The target is a blue (type 1) copper domain-containing protein from Haloferax.

Target sequence: MSSPKQNSPSFAPTNWRASFEVTADSENVDPRFGYVQTAAEAQGGNEPPVEPDHTIQLNIQPRENVEIPEFFFEPTGLHIEPGDTVKFNVATPHHNINAYHPRFGYRQRVPEETPPYSSPVLTAGDAWYYTFETEGVHDITCAPHELFGMVGRIVVGSATGPGANPVGEAPGGERARPPEFTAGTVLSDPALAPEKIVEKGSVSWSDVAAENKKLLLAPVSGHE

Starting minibinder sequence: MNLFRAFGDIVSDLIVNGKNDKESVEEAYEEIEEAANEALADEEYEELREEILEKFREALENYGEPADIFEQITSAAQIMFSPRVLLVKDDVLQ

Computed backbone of the complex, before any changes:
């Protein structure tokens, strides 16, 4: 009864109200919007539509002598199989999961034909579930914290596709924004090389070199 | 200009400046306003465009409270990654 027709109340491209109710009203993990479980729903015993195969934490931790904290996915690199579901657990406010997809103005660092997936911005205790179908490298970010280095790499099956290219070489032309500043240096770290992720299964934030996690914000000349 | 790209530029400007002074916030308003007027020019999106611009103004000015760069970025991201914006047709946002 909830199966999608063009005007199904469970989900349709033009039914934004059902999408606003991303926590309770979805029966499935949507290819573009995933599935949101709020902290209240989890405490109430609501079960997501699938058991997750993997869990990634979205978290922060203080930097020594720097006011801006580290923002990160843990693990930062993960090898999974097509059809696996990942639970993204939001440990600290406020984060989202956003594909490096051209719809969002980024260079493509997800497999071709990948839907432009994104979660909304979530708070502590919330979780986002996503089922990864397209084989290849998926680079993801937390959009509000992307420039601080809050990025991750999920290799689905094999280390192939546009996301397997070095960060500066991914297709997208000059209009498309590559991972920049700390996002760029984190994703370029040898520990996160796609083949290394396949070899190890997972790569911790602590495996990323400290020099590649440094803030790279430059002063704007108008505010010297 | 892609509306999500304009969001990314606003976040970069606010972070790089490291300050929530009124001049920087005003520049951020102008950038998203220009992008929204261009990207959402079609009559079909008039209500969405007006609502986005109102919400961005509210989020970025943050009047009545001490400004916090992270709070401003979070508020702007909540707008940009809301279902209403995420559901805009692919060819409109490019």
């Amino acid at each position: 009864m909830s199966s999608p027709k063009q005007n199904s109340p469970s989900f349709a491209p033009t039914n934004w109200r059902a999408s606003f109710e991303v926590t309770a009203d979805s029966e499935n993990v949507d290819p573009r919007f995933g599935y949101v479980q709020t902290a209240a729903e989890a405490q109430g015993g609501n079960e997501p539509p699938v058991e997750p195969d993997h869990t990634i934490q979205l978290n922060i931790q203080p930097r020594e002598n720097v006011e801006i904290p580290e923002f990160f996915f843990e693990p930062t690199g993960l090898h999974i199989e097509p059809g696996d579901t990942v639970k993204f657990n939001v440990a600290t406010p406020h984060h989202n999961i956003n594909a490096y997809h051209p719809r969002f103005g980024y260079r493509q660092r997800v497999p071709e034909e990948t839907p432009p997936y994104s979660s909304p911005v979530l708070t502590a205790g919330d979780a986002w579930y996503y089922t990864f179908e397209t084989e290849g490298v998926h680079d993801i970010t937390c959009a509000p914290h992307e420039l601080f280095g809050m990025v991750g790499r999920i290799v689905v099956g094999s280390a192939t596709g546009p996301g397997a290219n070095p960060v500066g070489e991914a297709p997208g032309g000059e209009r498309a924004r590559p991972p920049e500043f700390t996002a760029g240096t984190v994703l370029s770290d040898p520990a996160l090389a796609p083949e290394k992720i396949v070899e190890k299964g997972s790569v911790s934030w602590s495996d990323v070199a400290a020099e590649n996690k440094k803030l790279l914000l430059a002063p704007v000349s108008g505010h010297e | 200009m892609n509306l999500f790209r304009a969001f990314g530029d606003i976040v970069s400007d606010l972070i790089v400046n490291g300050k929530n002074d009124k001049e920087s916030v005003e520049e951020a308003y102008e950038e998203i306003e220009e992008a929204a007027n261009e990207a959402l020019a079609d009559e079909e999106y008039e209500e969405l465009r007006e609502e986005i611009l109102e919400k961005f103004r509210e989020a970025l000015e943050n009047y009545g409270e001490p400004a916090d760069i992270f709070e401003q970025i979070t508020s702007a991201a909540q707008i940009m990654f809301s279902p209403r914006v995420l559901l805009v047709k692919d060819d409109v946002l490019q």

However plausible they seem, all structures and binding effects here are computed, not measured.

Design 1 makes the substitutions D21S, A77E and F81Y in the starting binder. Asp21 has no lasting target contact, while in helix 4 Ala77 rests on target Pro144 and Phe81 on target Asn98, Phe104 and Ala143. Is predicted binding tighter or looser?

Prediction: Far looser. The binder shifts, Tyr81 misses target Phe104, and binder Ile15, Ile73 and Thr74 lose contacts. A carboxylate or hydroxyl may suit this largely nonpolar patch poorly. The starting binder remains the best design so far.

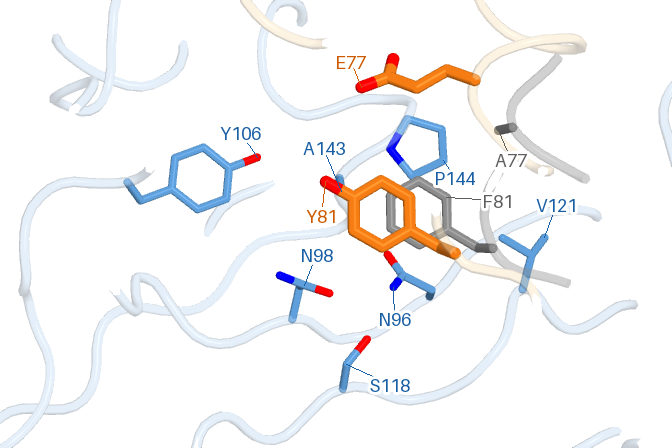
F81Y and A77E near target Asn98, Ala143 and Pro144, with old side chains gray, new ones orange and target residues blue. Here and below, any dashes link polar atoms that lie close in one sampled model; the text goes by what most predictions agree on, which may be fewer bonds.

Design 2 tries F4I and L87F. Phe4, in helix 1, lies against target Phe104, and Leu87, in helix 5, against target Phe33. Is predicted binding diminished?

Prediction: Yes, greatly. No reliable bound arrangement emerges. Losing an aromatic pairing at position 4 or crowding position 87 could be responsible. Neither substitution is kept.

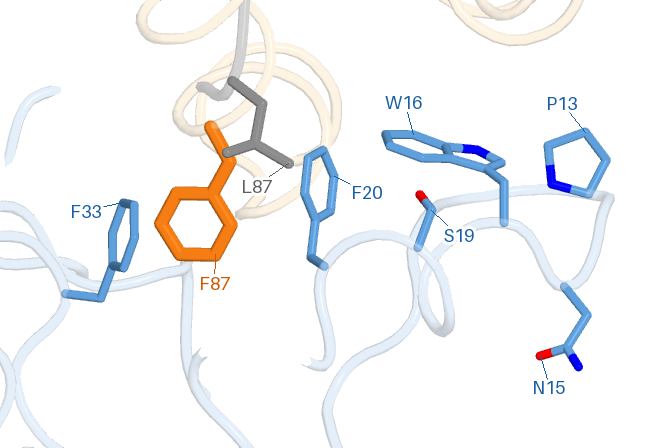
L87F near target Ser19, Phe20 and Phe33.

Design 3 combines A77G and D90N. Ala77 touches target Pro144, and Asp90, in the binder's tail, forms salt bridges with target Arg32 and Arg103. Is this predicted to improve on the best design so far?

Prediction: No, it is a large step backward, with no dependable placement on the target. Glycine removes a methyl group and may weaken helix 4, while asparagine removes a charge. Both are dropped.

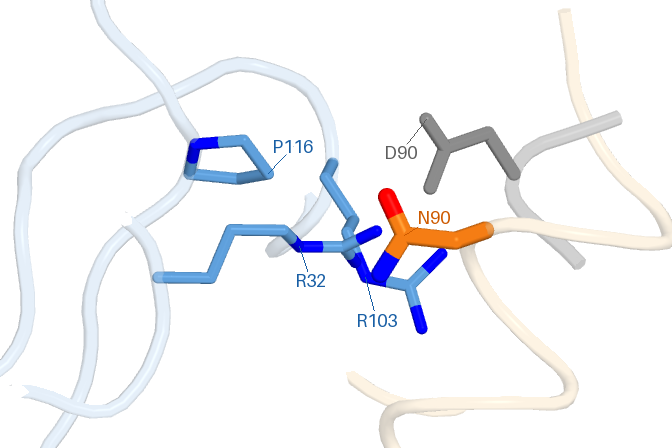
D90N, overlaid on the earlier pose, near target Arg32 and Arg103.

Design 4 introduces E50K and L87N. Glu50, in helix 3, has no regular target partner, and Leu87 touches target Phe33. Does the modelled fit improve?

Prediction: Yes, binding improves. Asn87 still touches target Phe33, and Lys50 stays out of contact. A small polar side chain may suit position 87, though the charge reversal could also contribute. This becomes the best design so far.

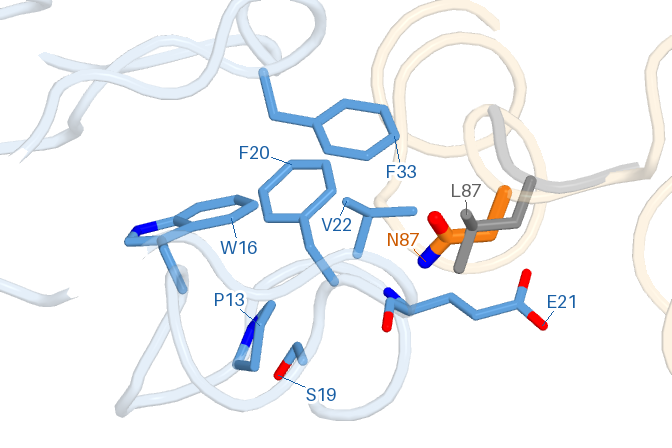
L87N near target Ser19, Phe20, Glu21 and Phe33.

Design 5 adds R5N, F70W and F81L. Arg5, in helix 1, lies along target Arg177 and hydrogen-bonds to the backbone of target Arg175. In helix 4, Phe70 nestles against target Ile68, Phe71 and Phe148, and Phe81 meets target Asn98 and Ala143. Is tighter or looser binding expected?

Prediction: Much looser, and the binder finds no convincing position. Shortening residue 5, enlarging residue 70 or removing the ring at 81 could each disturb the fit. All are discarded.

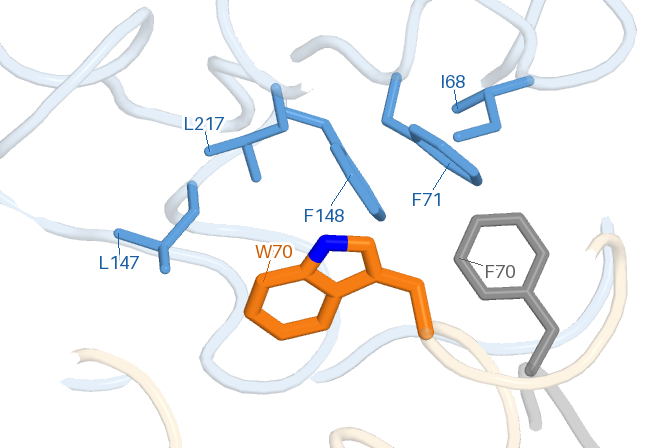
F70W near target Ile68, Phe71 and Phe148.

Design 6 tests E54M and P83W. Glu54, in helix 3, makes no sustained target contact, while Pro83, in helix 5, sits against target Trp16, Ser19 and Phe20. Is computed binding diminished?

Prediction: Yes, sharply, with no trustworthy complex. Tryptophan is probably too bulky for the space that the compact proline fills, although E54M may play a part. Both are left behind.

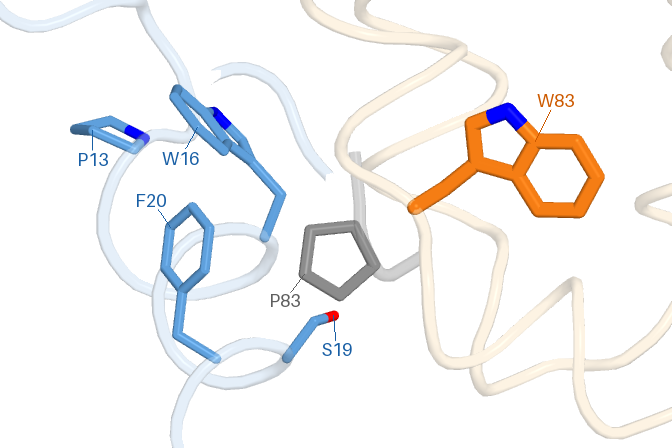
P83W near target Trp16, Ser19 and Phe20.

Design 7 pairs V16L with F70D. Val16, in helix 1, touches target Leu147, Phe181 and Leu217, and its backbone hydrogen-bonds to that of target Ala218. Phe70 contacts target Ile68, Phe71 and Phe148. Should this be expected to improve on the best design so far?

Prediction: No, it is roughly equal. Leu16 keeps target Phe181 and Leu217, and Asp70 trades hydrophobic packing for a hydrogen bond to target His145. That bond may offset the loss, so a ring at 70 seems replaceable. Neither substitution is adopted.

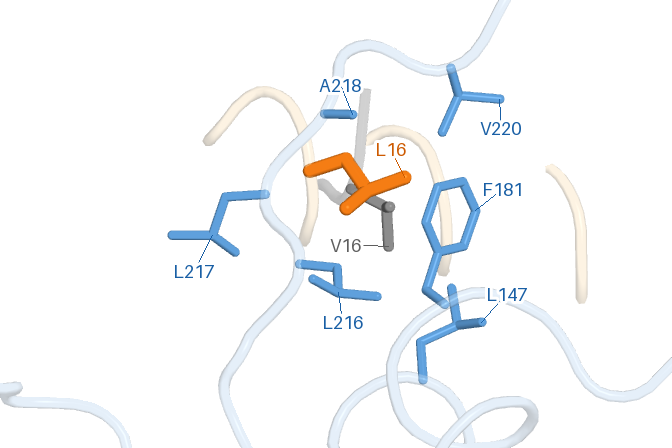
V16L near target Leu147, Phe181 and Leu217.

Design 8 makes F7I and D90P. Phe7, in helix 1, only grazes target Ala143, and Asp90 pairs with target Arg32 and Arg103. Does the modelled interface become more complementary?

Prediction: No, binding is about unchanged. The binder shifts and Ile7 loses touch with the target. Pro90 forms no salt bridge, but its backbone hydrogen-bonds to target Arg103, suggesting that the charge at 90 is not essential. This pair is not retained.

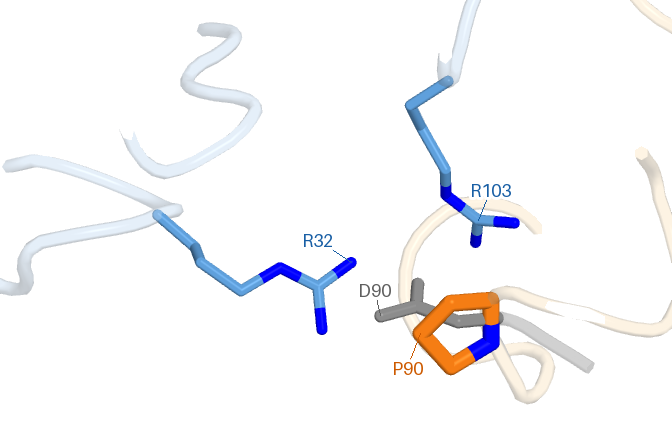
D90P near target Arg32 and Arg103.

Design 9 brings together N2S, P66T and L86G. Asn2, near the N-terminus, hydrogen-bonds to the backbone of target Arg103, and Pro66, in helix 3, touches target Val220 and Ser221. Leu86, in helix 5, contacts target Phe20, Phe33 and Ser118, with a backbone hydrogen bond to target Arg103. Tighter or looser predicted binding?

Prediction: Looser. The binder moves, Ser2 and Thr66 make no lasting contact, and Gly86 keeps only the backbone bond. Stripping leucine from its aromatic surroundings is a likely cost, as is the lost bond at position 2. The set is dropped.

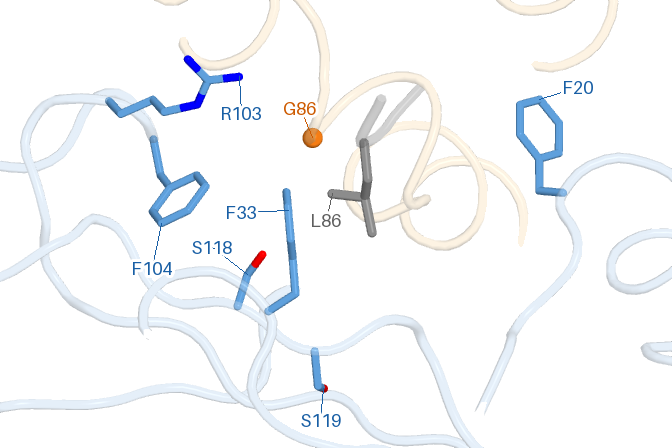
L86G near target Phe20, Phe33, Arg103 and Ser118.

Design 10 tries I79Y and S82V. Ile79, in helix 4, and Ser82, in the following loop, both lean on target Phe11. Is binding expected to be diminished?

Prediction: Yes, severely, and the binder's placement becomes uncertain. Larger side chains may crowd target Phe11, or valine may distort the turn into helix 5. Neither carries forward.

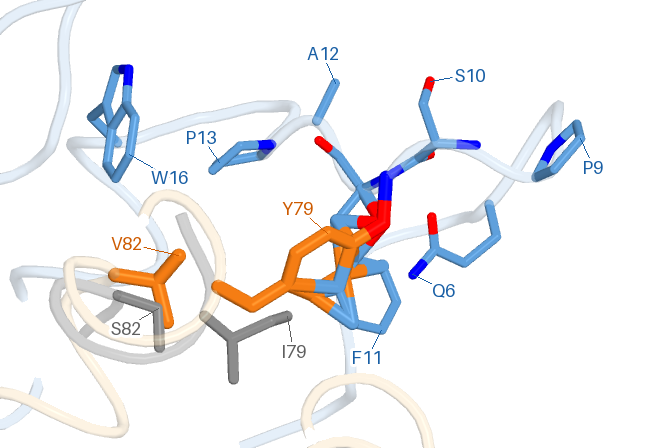
I79Y and S82V near target Phe11, Pro13 and Trp16.

Design 11 combines F7I with E65K. Phe7 brushes target Ala143, and Glu65, in helix 3, has no consistent target contact. Is this a predicted improvement on the best design so far?

Prediction: Yes, an improvement. Neither new side chain steadily touches the target, but binder Asn2, Phe70 and Ile73 gain contacts with target Gly105, Pro69 and Phe148, respectively. The effect seems indirect, and since F7I brought no gain alongside D90P, it cannot be credited alone. This is now the best design so far.

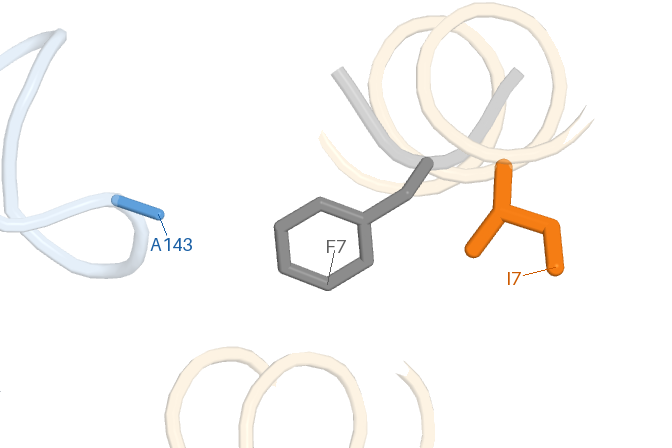
F7I near target Ala143.

Design 12 adds R5Y and Q78L. Arg5 lies against target Arg177, and Gln78, in helix 4, against target Val121. Does computed complementarity improve?

Prediction: No, binding worsens. Tyr5 spreads over target Gly105, Arg175, Ala176 and Arg177, and Leu78 keeps target Val121. The wider contact does not explain the decline, though binder Asn87 loses a hydrogen bond to the backbone of target Ser19. Both substitutions are set aside.

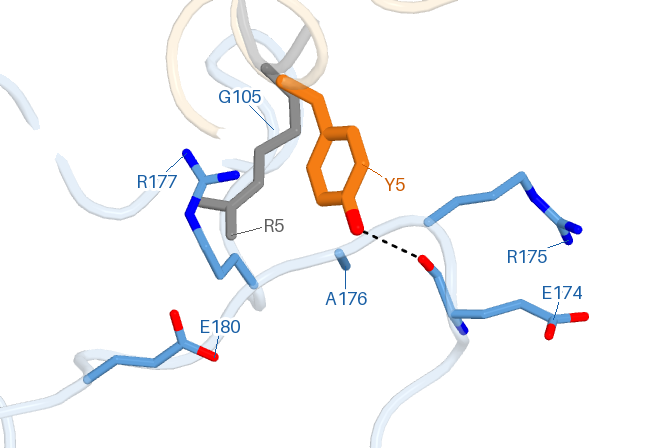
R5Y near target Gly105, Arg175, Ala176 and Arg177.

Design 13 restores starting residues with I7F and N87L. Ile7 makes no regular target contact, while Asn87 now touches target Phe20 and hydrogen-bonds to the backbone of target Ser19. Is modelled binding tighter or looser?

Prediction: Far looser. Leu87 touches target Phe33 instead and cannot form that side-chain bond, while Phe7 gains no contact. The binder shifts, and its Phe81 leaves target Phe104. This fits a polar preference at 87, though I7F may share the blame. Ile7 and Asn87 stay.

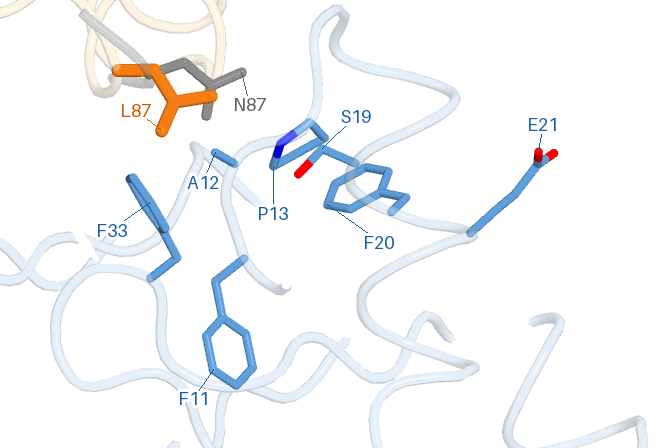
N87L near target Ser19, Phe20 and Phe33.

Design 14 tests N2D and L86F. Asn2 touches target Gly105 and hydrogen-bonds to the backbone of target Arg103. Leu86 sits among target Phe20, Phe104 and Ser118, its backbone bonded to target Arg103. Is predicted binding diminished?

Prediction: Yes, heavily, with no credible bound arrangement. Aspartate lacks asparagine's hydrogen-bond donor, and phenylalanine may overfill the space at 86. Read with design 9, this hints that both original residues fit closely. They are retained.

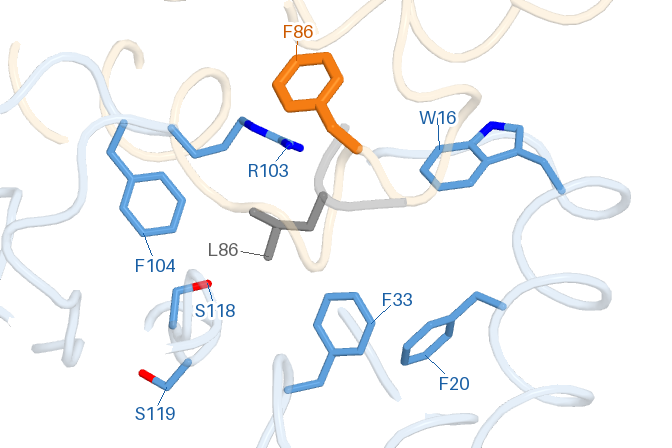
L86F near target Phe20, Phe104 and Ser118.

Design 15 makes R5D, A77I and D90Y. Arg5 touches target Arg177, Ala77 touches target Pro144, and Asp90 forms salt bridges with target Arg32 and Arg103. Is an improvement on the best design so far expected?

Prediction: No, a major step backward, without a reliable pose. Since design 8 tolerates losing the charge at 90, crowding at 77 or the short acid at 5 is suspect, though tyrosine's bulk could matter too. None is kept.

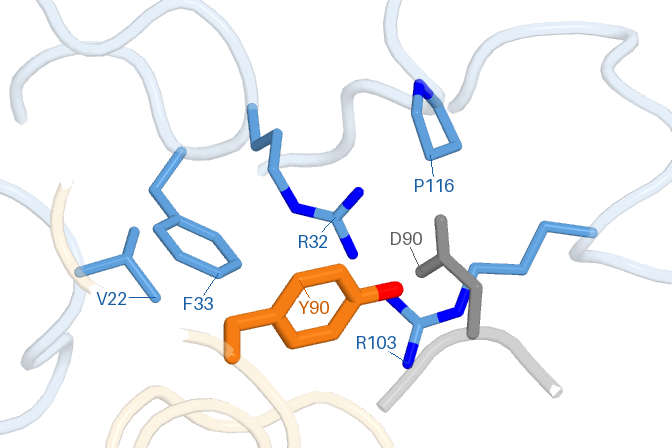
D90Y, overlaid on the earlier pose, near target Arg32 and Arg103.

Design 16 introduces P66T, Q72L and I73L. At this stage Pro66, in helix 3, and Gln72, in helix 4, lack stable target contacts, while Ile73 rests on target Pro144 and Phe148. Does the predicted fit improve?

Prediction: Yes, binding improves. Leu73 has the same partners, and Thr66 and Leu72 remain out of contact, so the contacts offer no clear explanation. Leucine may fit better or stabilize helix 4. All three substitutions enter the best design so far.

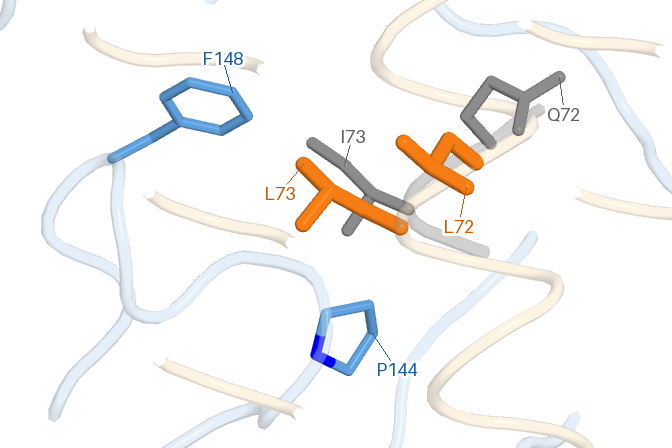
I73L and Q72L, with target Pro144 and Phe148.

Design 17 pairs N87K with Q94M. Asn87 touches target Phe20 and Glu21 and hydrogen-bonds to the backbone of target Ser19 and Glu21. Gln94, at the C-terminus, skims target Arg103. Tighter or looser computed binding?

Prediction: Neither, really. Lys87 gives up those bonds and touches target Phe33, while Met94 settles against target Pro102 and Arg103. Gains and losses may cancel, so asparagine may not be the only workable polar residue at 87. Neither substitution is taken up.

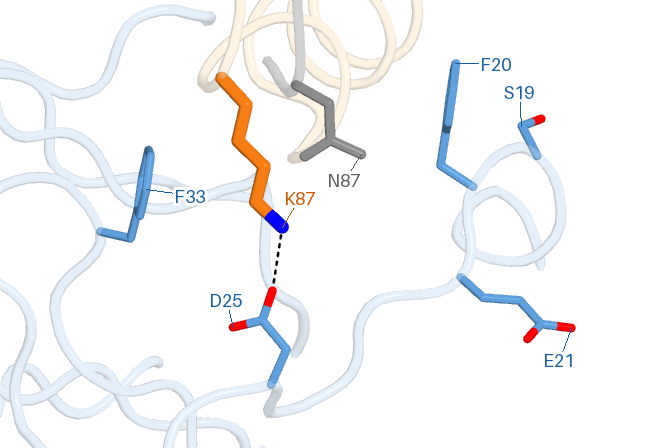
N87K near target Ser19, Phe20, Glu21 and Phe33.

The best design overall is design 16, carrying F7I, E50K, E65K, P66T, Q72L, I73L and L87N. It is predicted to bind far better than the starting binder, with a confidently modelled interface.

Final sequence: MNLFRAIGDIVSDLIVNGKNDKESVEEAYEEIEEAANEALADEEYEELRKEILEKFREALENYGKTADIFELLTSAAQIMFSPRVLNVKDDVLQ

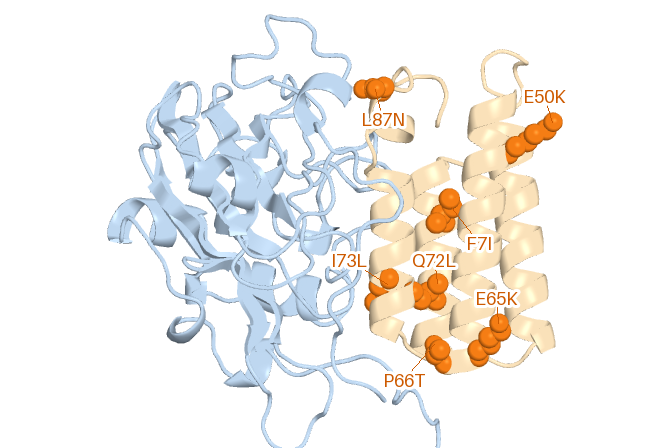
The final complex, with the target pale blue, the binder pale orange and side chains that differ from the start as orange spheres.

The predictions favor a closely fitted, mostly nonpolar face on binder helices 4 and 5. It has leucine at 73 against target Pro144 and Phe148, a small alanine at 77 against target Pro144, and phenylalanine at 81 against target Asn98, Phe104 and Ala143. A compact proline at 83 meets target Trp16 and Phe20, and a medium-sized leucine at 86 meets target Phe20 and Phe33. Binder Phe4 and Phe70 add aromatic packing, though aspartate at 70 is tolerated alongside V16L.

Around this face, the predictions favor side chains that hydrogen-bond to the target's backbone: asparagine at 2 for target Arg103, arginine at 5 for target Arg175, and asparagine at 87 for target Ser19 and Glu21. Binder Asp90 pairs with target Arg32 and Arg103, but its charge appears negotiable.

The predictions disfavor replacing binder Ala77 or Phe81, adding bulk at 79, 82, 83 or 86, emptying position 86, and placing leucine or phenylalanine at 87. Because every design changes several residues together, these preferences remain inferences.